# Designing a nanobody against holo-[acyl-carrier-protein] synthase

One arginine on a helix of the target meets four residues of the starting nanobody at once. Around it lie more arginines and a cluster of aromatic rings. The target is holo-[acyl-carrier-protein] synthase from Gammaproteobacteria, and the binder is a 126-residue nanobody (VHH).

Target sequence: MIVSIGTDICSLSRIESAWRRFGDRFVERVLSAGERRAFYELAVANRAAYLCKRFAAKEALGKALGTGIGAGISWQHMEVRRRRGEAPEVVLSGEAKVRADAMGVERIHLSLSDEKDFALAFAVFESR

Starting binder: QVQLVESGGGLVQPGGSLRLSCAASGSIFSINDMGWYRQAPGKQRELVAHIMYNGFAVYADSVKGRFTISRDNAKNTVYLQMNSLKPEDTAVYYCNEIPPDSSVDLSDLGGSGVSWGQGTQVTVSS

Folding the sequences together gives this model.
Amino acid sequence: MIVSIGTDICSLSRIESAWRRFGDRFVERVLSAGERRAFYELAVANRAAYLCKRFAAKEALGKALGTGIGAGISWQHMEVRRRRGEAPEVVLSGEAKVRADAMGVERIHLSLSDEKDFALAFAVFESR
Amino acid sequence: QVQLVESGGGLVQPGGSLRLSCAASGSIFSINDMGWYRQAPGKQRELVAHIMYNGFAVYADSVKGRFTISRDNAKNTVYLQMNSLKPEDTAVYYCNEIPPDSSVDLSDLGGSGVSWGQGTQVTVSS
């Protein structure tokens, strides 16, 4: 049963502008530790797209939680993992996981798409 | 052209609080990022808080944990709640829209389409 959905679209130039102004502080705000390791292993030319996709993904997850990000839900409570040849995997922790569990969520589906100018994320929360 | 009016500044004692407001008029406030900047005498203007149109906020290290930026897109208004104020926070505070184009540095982003308001003075007495 689908319990909730969330979607977000993120401008690459907006992300690059914030990243230029705040540097690693922006990256640390958006990305989990595992995501940061993957990020810094990327070629520099690909880093902005990675940030943009993760930003959109976490906004979509926050919308699917029904709260947005804030009010106890942190960007650090969300990690998007990508294994070669597989769909993105979402791992929730902290208050984000508590809320998802309270909603009866058993599976999280995430789809990401990007273009030169933006990234799109679509999240589906599924119960039994 | 965007017109920006800052208000809410004043004189406070160390440890005090102030809430600044920025009323924006003109084009597409609800889709633009907004920032609070400050400029102390003899110093360059610095960005202290940045809020994206969707509410994502980032802060300079010097104000993190003490300042909170927020926005009300229906009122075309950005706020800066300043708590635990220090003498080092004494400056003229400005708000501005931030164009999303990252291909040029900040000085080029402020081209003919962006202007500064008069700002609002915040003074924290020592």
């Amino acid at each position: 049963m689908i319990v909730s959905i969330g979607t977000d679209i993120c401008s690459l130039s907006r992300i690059e502008s914030a990243w230029r102004r705040f540097g690693d502080r922006f990256v640390e705000r958006v990305l989990s530790a595992g995501e940061r390791r993957a990020f810094y292993e990327l070629a520099v030319a690909n880093r902005a797209a990675y940030l943009c996709k993760r930003f959109a993904a976490k906004e979509a997850l926050g919308k699917a939680l029904g709260t947005g990000i804030g009010a106890g839900i942190s960007w650090q409570h969300m990690e998007v993992r990508r294994r070669r040849g597989e769909a993105p995997e979402v791992v929730l922790s902290g208050e984000a996981k508590v809320r998802a569990d309270a909603m009866g969520v058993e599976r999280i589906h995430l789809s990401l798409s990007d273009e030169k100018d933006f990234a799109l994320a679509f999240a589906v929360f599924e119960s039994r | 052209q965007v017109q920006l009016v800052e208000s809410g500044g004043g004189l406070v004692q160390p440890g005090g609080s102030l809430r600044l407001s920025c009323a924006a008029s003109g084009s597409i406030f609800s889709i633009n990022d907004m920032g609070w900047y400050r400029q102390a005498p003899g110093k360059q203007r610095e960005l202290v808080a940045h809020i994206m149109y969707n509410g994502f906020a980032v802060y300079a290290d010097s104000v993190k944990g003490r300042f909170t930026i927020s926005r009300d897109n229906a009122k075309n208004t950005v706020y800066l709640q300043m708590n635990s104020l220090k003498p080092e926070d004494t400056a003229v505070y400005y708000c501005n829209e931030i164009p999303p184009d990252s291909s040029v540095d900040l000085s080029d982003l402020g081209g003919s389409g962006v202007s500064w308001g008069q700002g609002t003075q915040v003074t924290v007495s020592s």

Numbering is sequential along each chain, with no antibody scheme. Every structure here is computed, so each effect on binding is a prediction rather than a measurement.

That arginine is target R14, met by binder I31 and D33 in the CDR1 loop and M52 and Y53 in CDR2. Binder F56 and V58 lie against the aromatic cluster, and CDR3 reaches target S17, R20 and R21. Each step is compared with the baseline, the best design so far.

Step 1. Could Y53→R in the binder's CDR2 weaken the interaction? Yes, it is predicted to, and the baseline stays. The tyrosine rests against target R14, so the change would put two positive charges side by side. Repulsion is a reasonable guess, but the variant cannot be placed reliably on the target.

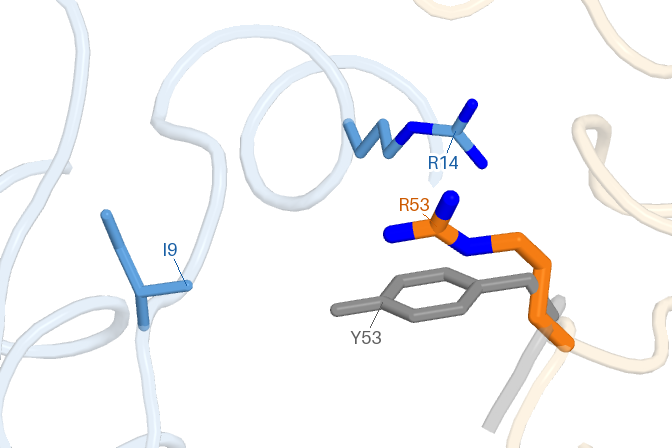
Binder Y53→R beside target I9 and R14, with the old side chain gray, the new one orange and target residues blue. Only one of the repeated predictions is pictured each time, with dashes for its possible hydrogen bonds; the text follows the consensus of the predictions, so the two can differ.

Step 2. Is a binder with N32→D, M52→W and D105→Q tighter or looser than the baseline? Looser, by prediction, so it is set aside. Binder N32 and D105 have no steady contacts, whereas M52 fits among target R14, F26 and F55. Tryptophan may be too bulky there, though three changes and an uncertain structure leave the cause open.

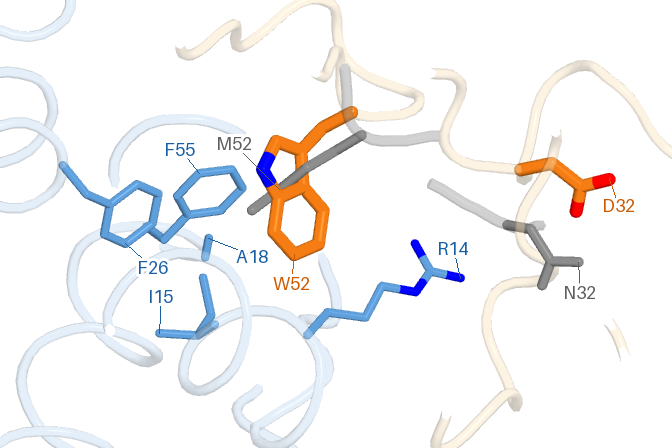
Binder M52→W and N32→D, with target R14, I15, A18, F26 and F55.

Step 3. Does the binder hold more tightly with I31→T, H50→Q and V104→D, one change in each CDR? No, predicted binding is essentially unchanged, and the baseline stands. Binder position 31 loses its backbone hydrogen bond to target R14, position 50 keeps target F22 but leaves A18, and position 104 gives up a faint touch on target R20. These lost contacts seem to matter little at this stage.

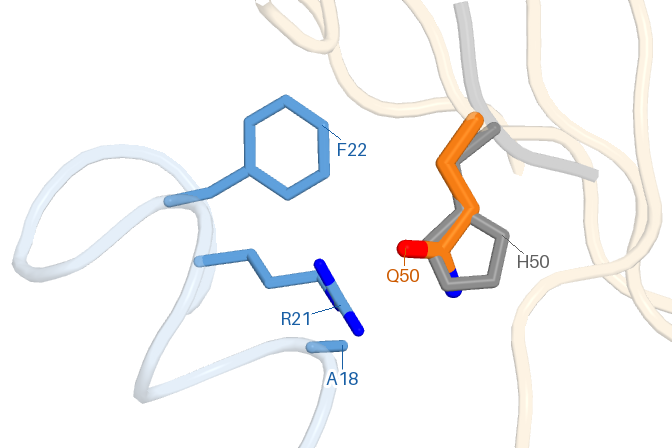
Binder H50→Q, with target A18, R21 and F22.

Step 4. What effect does L106→P in CDR3 have on the binder's affinity? The prediction shows no discernible effect, and the change is not kept. The leucine only grazes target R21, so there may be little to lose. Proline restricts the backbone, but the modeled complex is too uncertain to show what it touches.

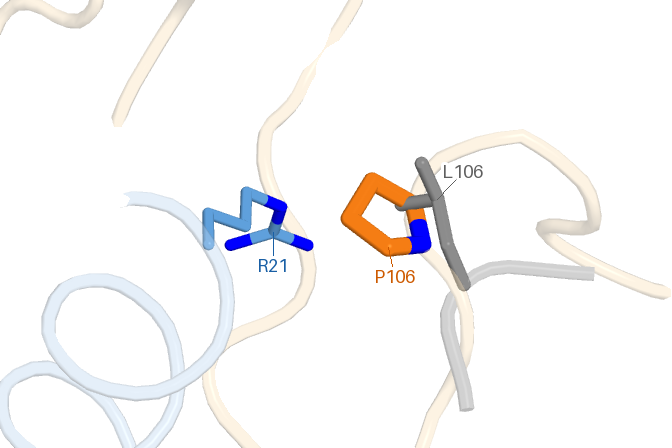
Binder L106→P near target R21, with the variant laid onto the earlier design's pose.

Step 5. How does predicted affinity respond to V58→M in the binder's CDR2? It rises sharply, and this becomes the baseline. Valine reaches target F22 and F26, while methionine keeps both and adds R25 and R29. Its longer, flexible chain probably suits a surface made of rings and the hydrocarbon stems of arginines. The gain comes even though binder L47 loses contact with target F22.

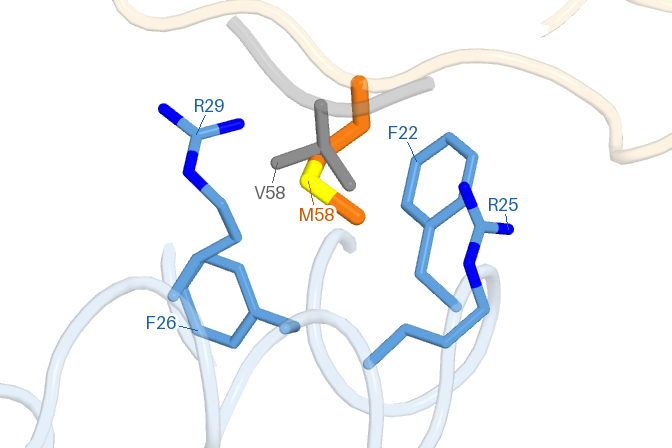
Binder V58→M, with target F22, R25, F26 and R29.

Step 6. Is the combination of I31→L, Y53→L and P99→E an upgrade for the binder? No, it is a large predicted downgrade and is dropped. In the baseline, binder Y53 hydrogen-bonds to target D8 and leans on R14; leucine, which has no hydroxyl or ring, does neither. Backbone hydrogen bonds from binder position 31 to target R14 and from position 99 to target S17 also go, so all three loops may share the blame.

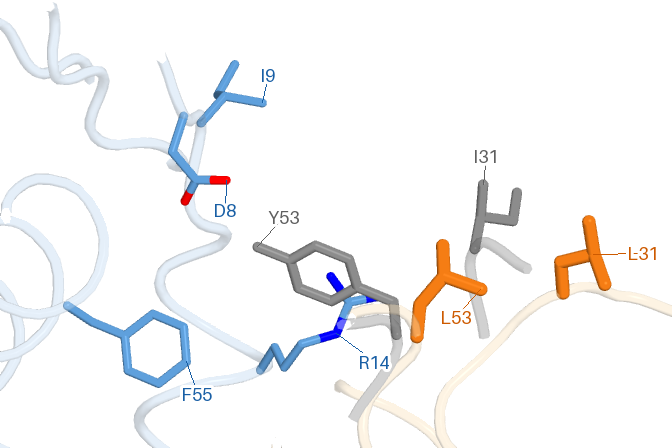
Binder Y53→L and I31→L, with target D8, I9, R14 and F55.

Step 7. Could Y53→E alone weaken the binder's hold? Yes, weaker binding is expected, and tyrosine stays. Glutamate might seem a natural partner for target R14, yet it hardly reaches it, and the hydrogen bond to target D8 disappears. Binder I31 and M52 lose their contacts with that arginine too. Since both charges fare worse here, the site probably favors the tyrosine's shape and hydroxyl.

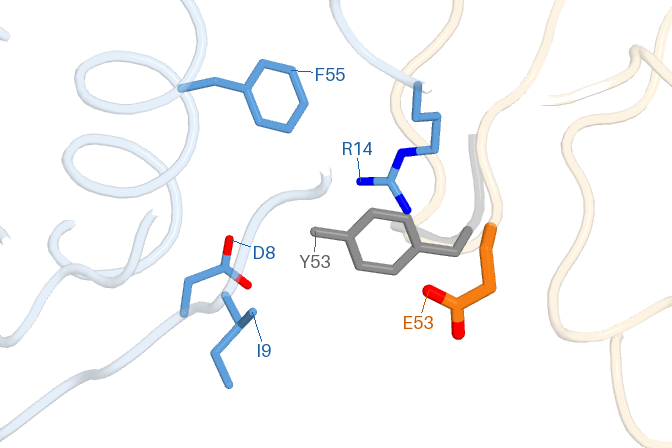
Binder Y53→E, with target D8, I9, R14 and F55.

Step 8. With S102→V, S103→V and L106→P in CDR3, is the binder tighter or looser? It is predicted to be tighter, and all three changes enter the baseline. Binder position 102 goes from resting against target S17 to forming a backbone hydrogen bond with it. Positions 103 and 106 formerly only brushed the target; now V103 sits against target S13 and R20, and P106 against R20. Elsewhere, binder Y37 and H50 gain hydrogen bonds to target R21, and binder L47 returns to target F22. Valine and proline may steady the loop in a useful shape, but no single change can take the credit, and the proline alone made no clear difference in step 4.

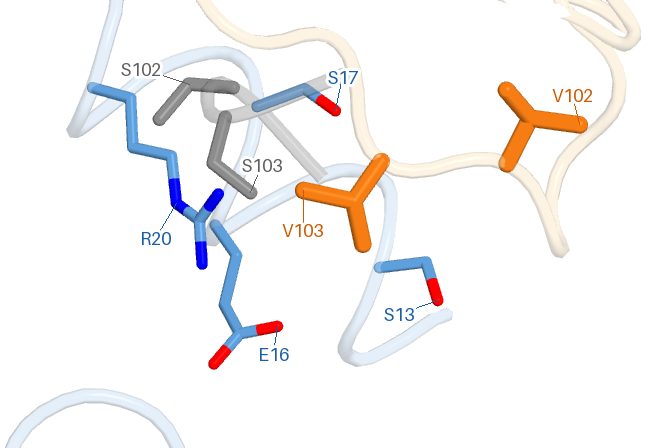
Binder S102→V and S103→V near target S13, E16, S17 and R20, with the old binder laid onto the new pose.

Step 9. Does a binder carrying D33→S, Y53→S and F56→L bind more tightly than the baseline? No, predicted binding is far weaker, and none is kept. Binder D33 forms a salt bridge with target R14, binder Y53 meets target D8, R14 and F55, and binder F56 spans target F26, R29, V30, F55 and W75. Removing a charge and two rings plausibly strips the heart of the interface, although no dependable structure of the variant confirms this.

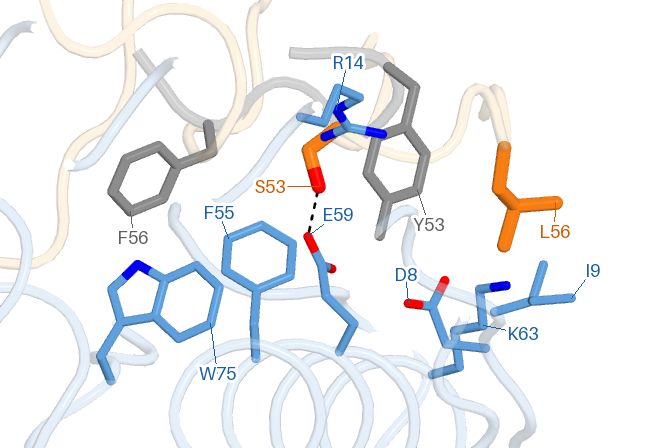
Binder Y53→S and F56→L, with target residues including D8, R14, F55 and W75.

Step 10. What do Y53→R, N54→A and D101→L do to the binder's affinity? Computed affinity decreases greatly, so the baseline stays. In CDR2, R53 finds no steady partner, and A54 cannot make the asparagine's hydrogen bond to target E59. In CDR3, L101 gains ground: where aspartate only skimmed target S13, it forms a backbone hydrogen bond there and lies along target E16, S17 and R20. Other contacts shift both ways, and the gains apparently fail to repay the losses.

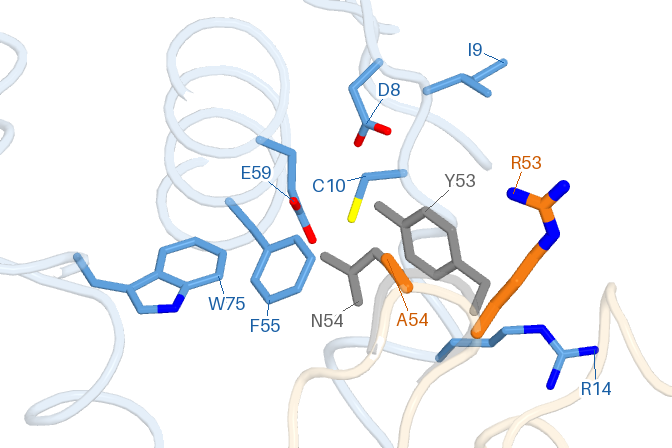
Binder Y53→R and N54→A, with target residues including D8, R14, F55 and E59.

Step 11. What happens to predicted affinity with M52→F in the binder's CDR2? It holds steady, and methionine remains. Phenylalanine keeps the contacts with target R14, F26 and F55 and adds A18. This pocket seems to accept either hydrophobic side chain, and the extra contact brings no evident benefit.

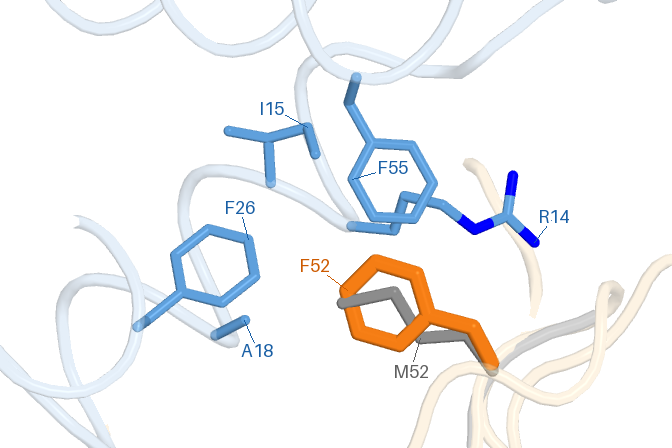
Binder M52→F, with target R14, I15, A18, F26 and F55.

Step 12. Is M58→Q an upgrade for the binder? No, the prediction is a steep downgrade, and it is discarded. In this baseline the methionine lies against target F22, R25 and R29. Glutamine has similar reach but ends in a polar amide that is costly to bury, which suggests that length alone is not enough. The variant's placement is too doubtful to check that idea.

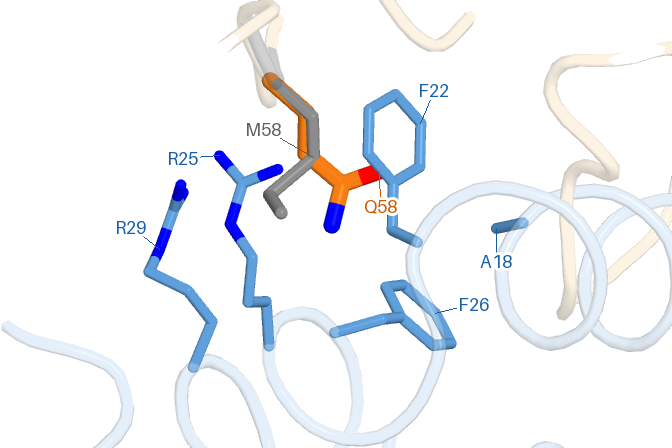
Binder M58→Q near target F22, R25, F26 and R29, with the variant laid onto the earlier design's pose.

Step 13. Could F56→V, A57→E and M58→F, all in the binder's CDR2, weaken the interaction? Yes, it is predicted to weaken greatly, and the baseline is retained. Valine keeps target F55 and W75 but no longer reaches F26, R29 or V30. Binder position 57 preserves its backbone hydrogen bond to target R29, while position 58 trades target R25 for F26. Binder Y53 also loses its hydrogen bond to target D8. The smaller side chain at 56 is a likely contributor, though it is not tested alone.

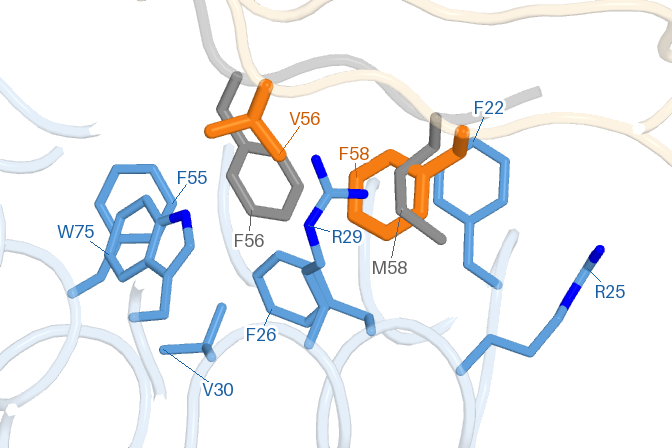
Binder F56→V and M58→F, with target F22, R25, F26, R29, V30, F55 and W75.

Step 14. Do P100→Y, D101→T and V102→Q in CDR3 make a tighter or a looser binder? A looser one is predicted, and it is not carried forward. Binder Y100 keeps the backbone hydrogen bond to target S11 and adds contact with R14, while position 101 stays marginal. Binder Q102, however, loses the backbone bond to target S17. Binder Y37 also loses its bond to target R21, and binder Y53 leaves target F55. Replacing proline and valine may relax the loop's shape.

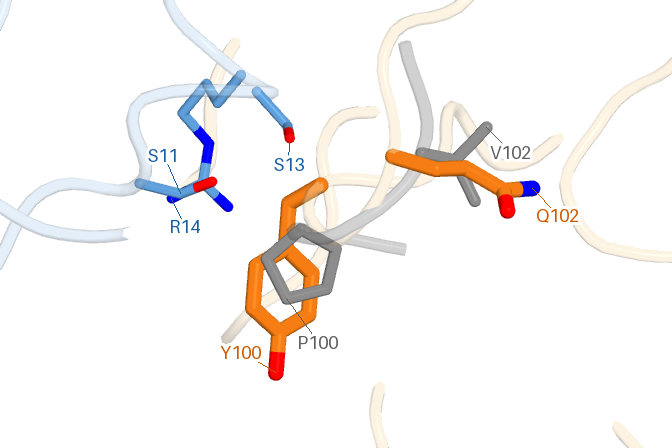
Binder P100→Y and V102→Q, with target S11, S13 and R14.

Step 15. Does the binder grip more tightly with N32→K and D33→H in CDR1 and P106→T in CDR3? No, modeled binding is much weaker, and the changes are dropped. Histidine still lies against target R14 but lacks the aspartate's salt bridge, and lysine loses the asparagine's faint contact there. Threonine gives up the proline's contact with target R20, and the hydrogen bonds to target R21 vanish as well. Making CDR1 more positive beside an arginine is probably part of the cost.

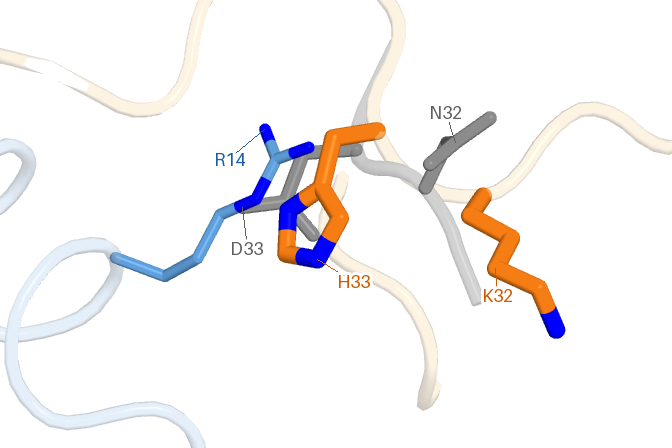
Binder D33→H and N32→K, with target R14.

Step 16. How does N32→L in CDR1 affect the binder's affinity? Predicted affinity decreases steeply, and asparagine stays. It only brushes target R14, and leucine makes no steady contact, so the local contacts do not explain so large a loss. Hydrogen bonds disappear elsewhere, from binder Y37 and H50 to target R21 and from binder Y53 to target D8. The asparagine may therefore support the arrangement of the loops.

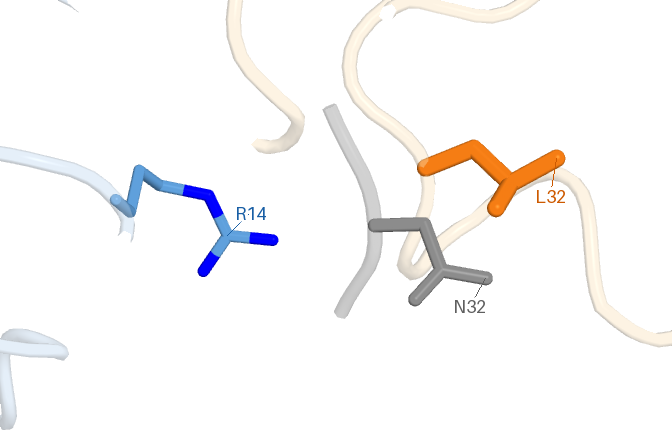
Binder N32→L, with target R14.

The best design overall is the one from step 8, carrying V58→M, S102→V, S103→V and L106→P. It is predicted to bind far better than the start, and its interface is modeled with confidence.

Final binder: QVQLVESGGGLVQPGGSLRLSCAASGSIFSINDMGWYRQAPGKQRELVAHIMYNGFAMYADSVKGRFTISRDNAKNTVYLQMNSLKPEDTAVYYCNEIPPDVVVDPSDLGGSGVSWGQGTQVTVSS

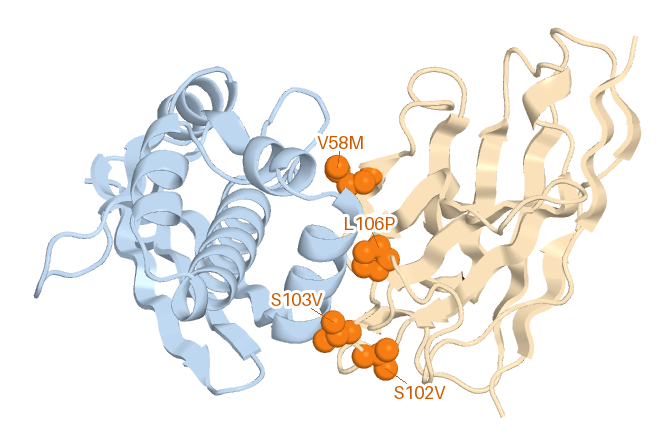
The whole final complex, with the target pale blue, the binder pale orange and the side chains that differ from the start as orange spheres.

So what does this target want from a binder? The predictions favor a hydrophobic CDR2 against its aromatic cluster, with methionine at 58, phenylalanine at 56, and methionine or phenylalanine at 52. Around that core they favor specific polar partners: binder D33 for target R14, binder Y53 for target D8, and binder N54 for target E59. In CDR3 they favor V102, V103 and P106 together, along the target helix from S13 to R21. The evidence for binder positions 33, 54 and 56, and for the CDR3 trio, comes from combined changes and is less certain for any one residue.

The predictions argue against a charge in place of binder Y53, a polar amide at 58, and probably smaller side chains at 56 or a more positive CDR1. They also favor keeping binder N32, however little of the target it touches.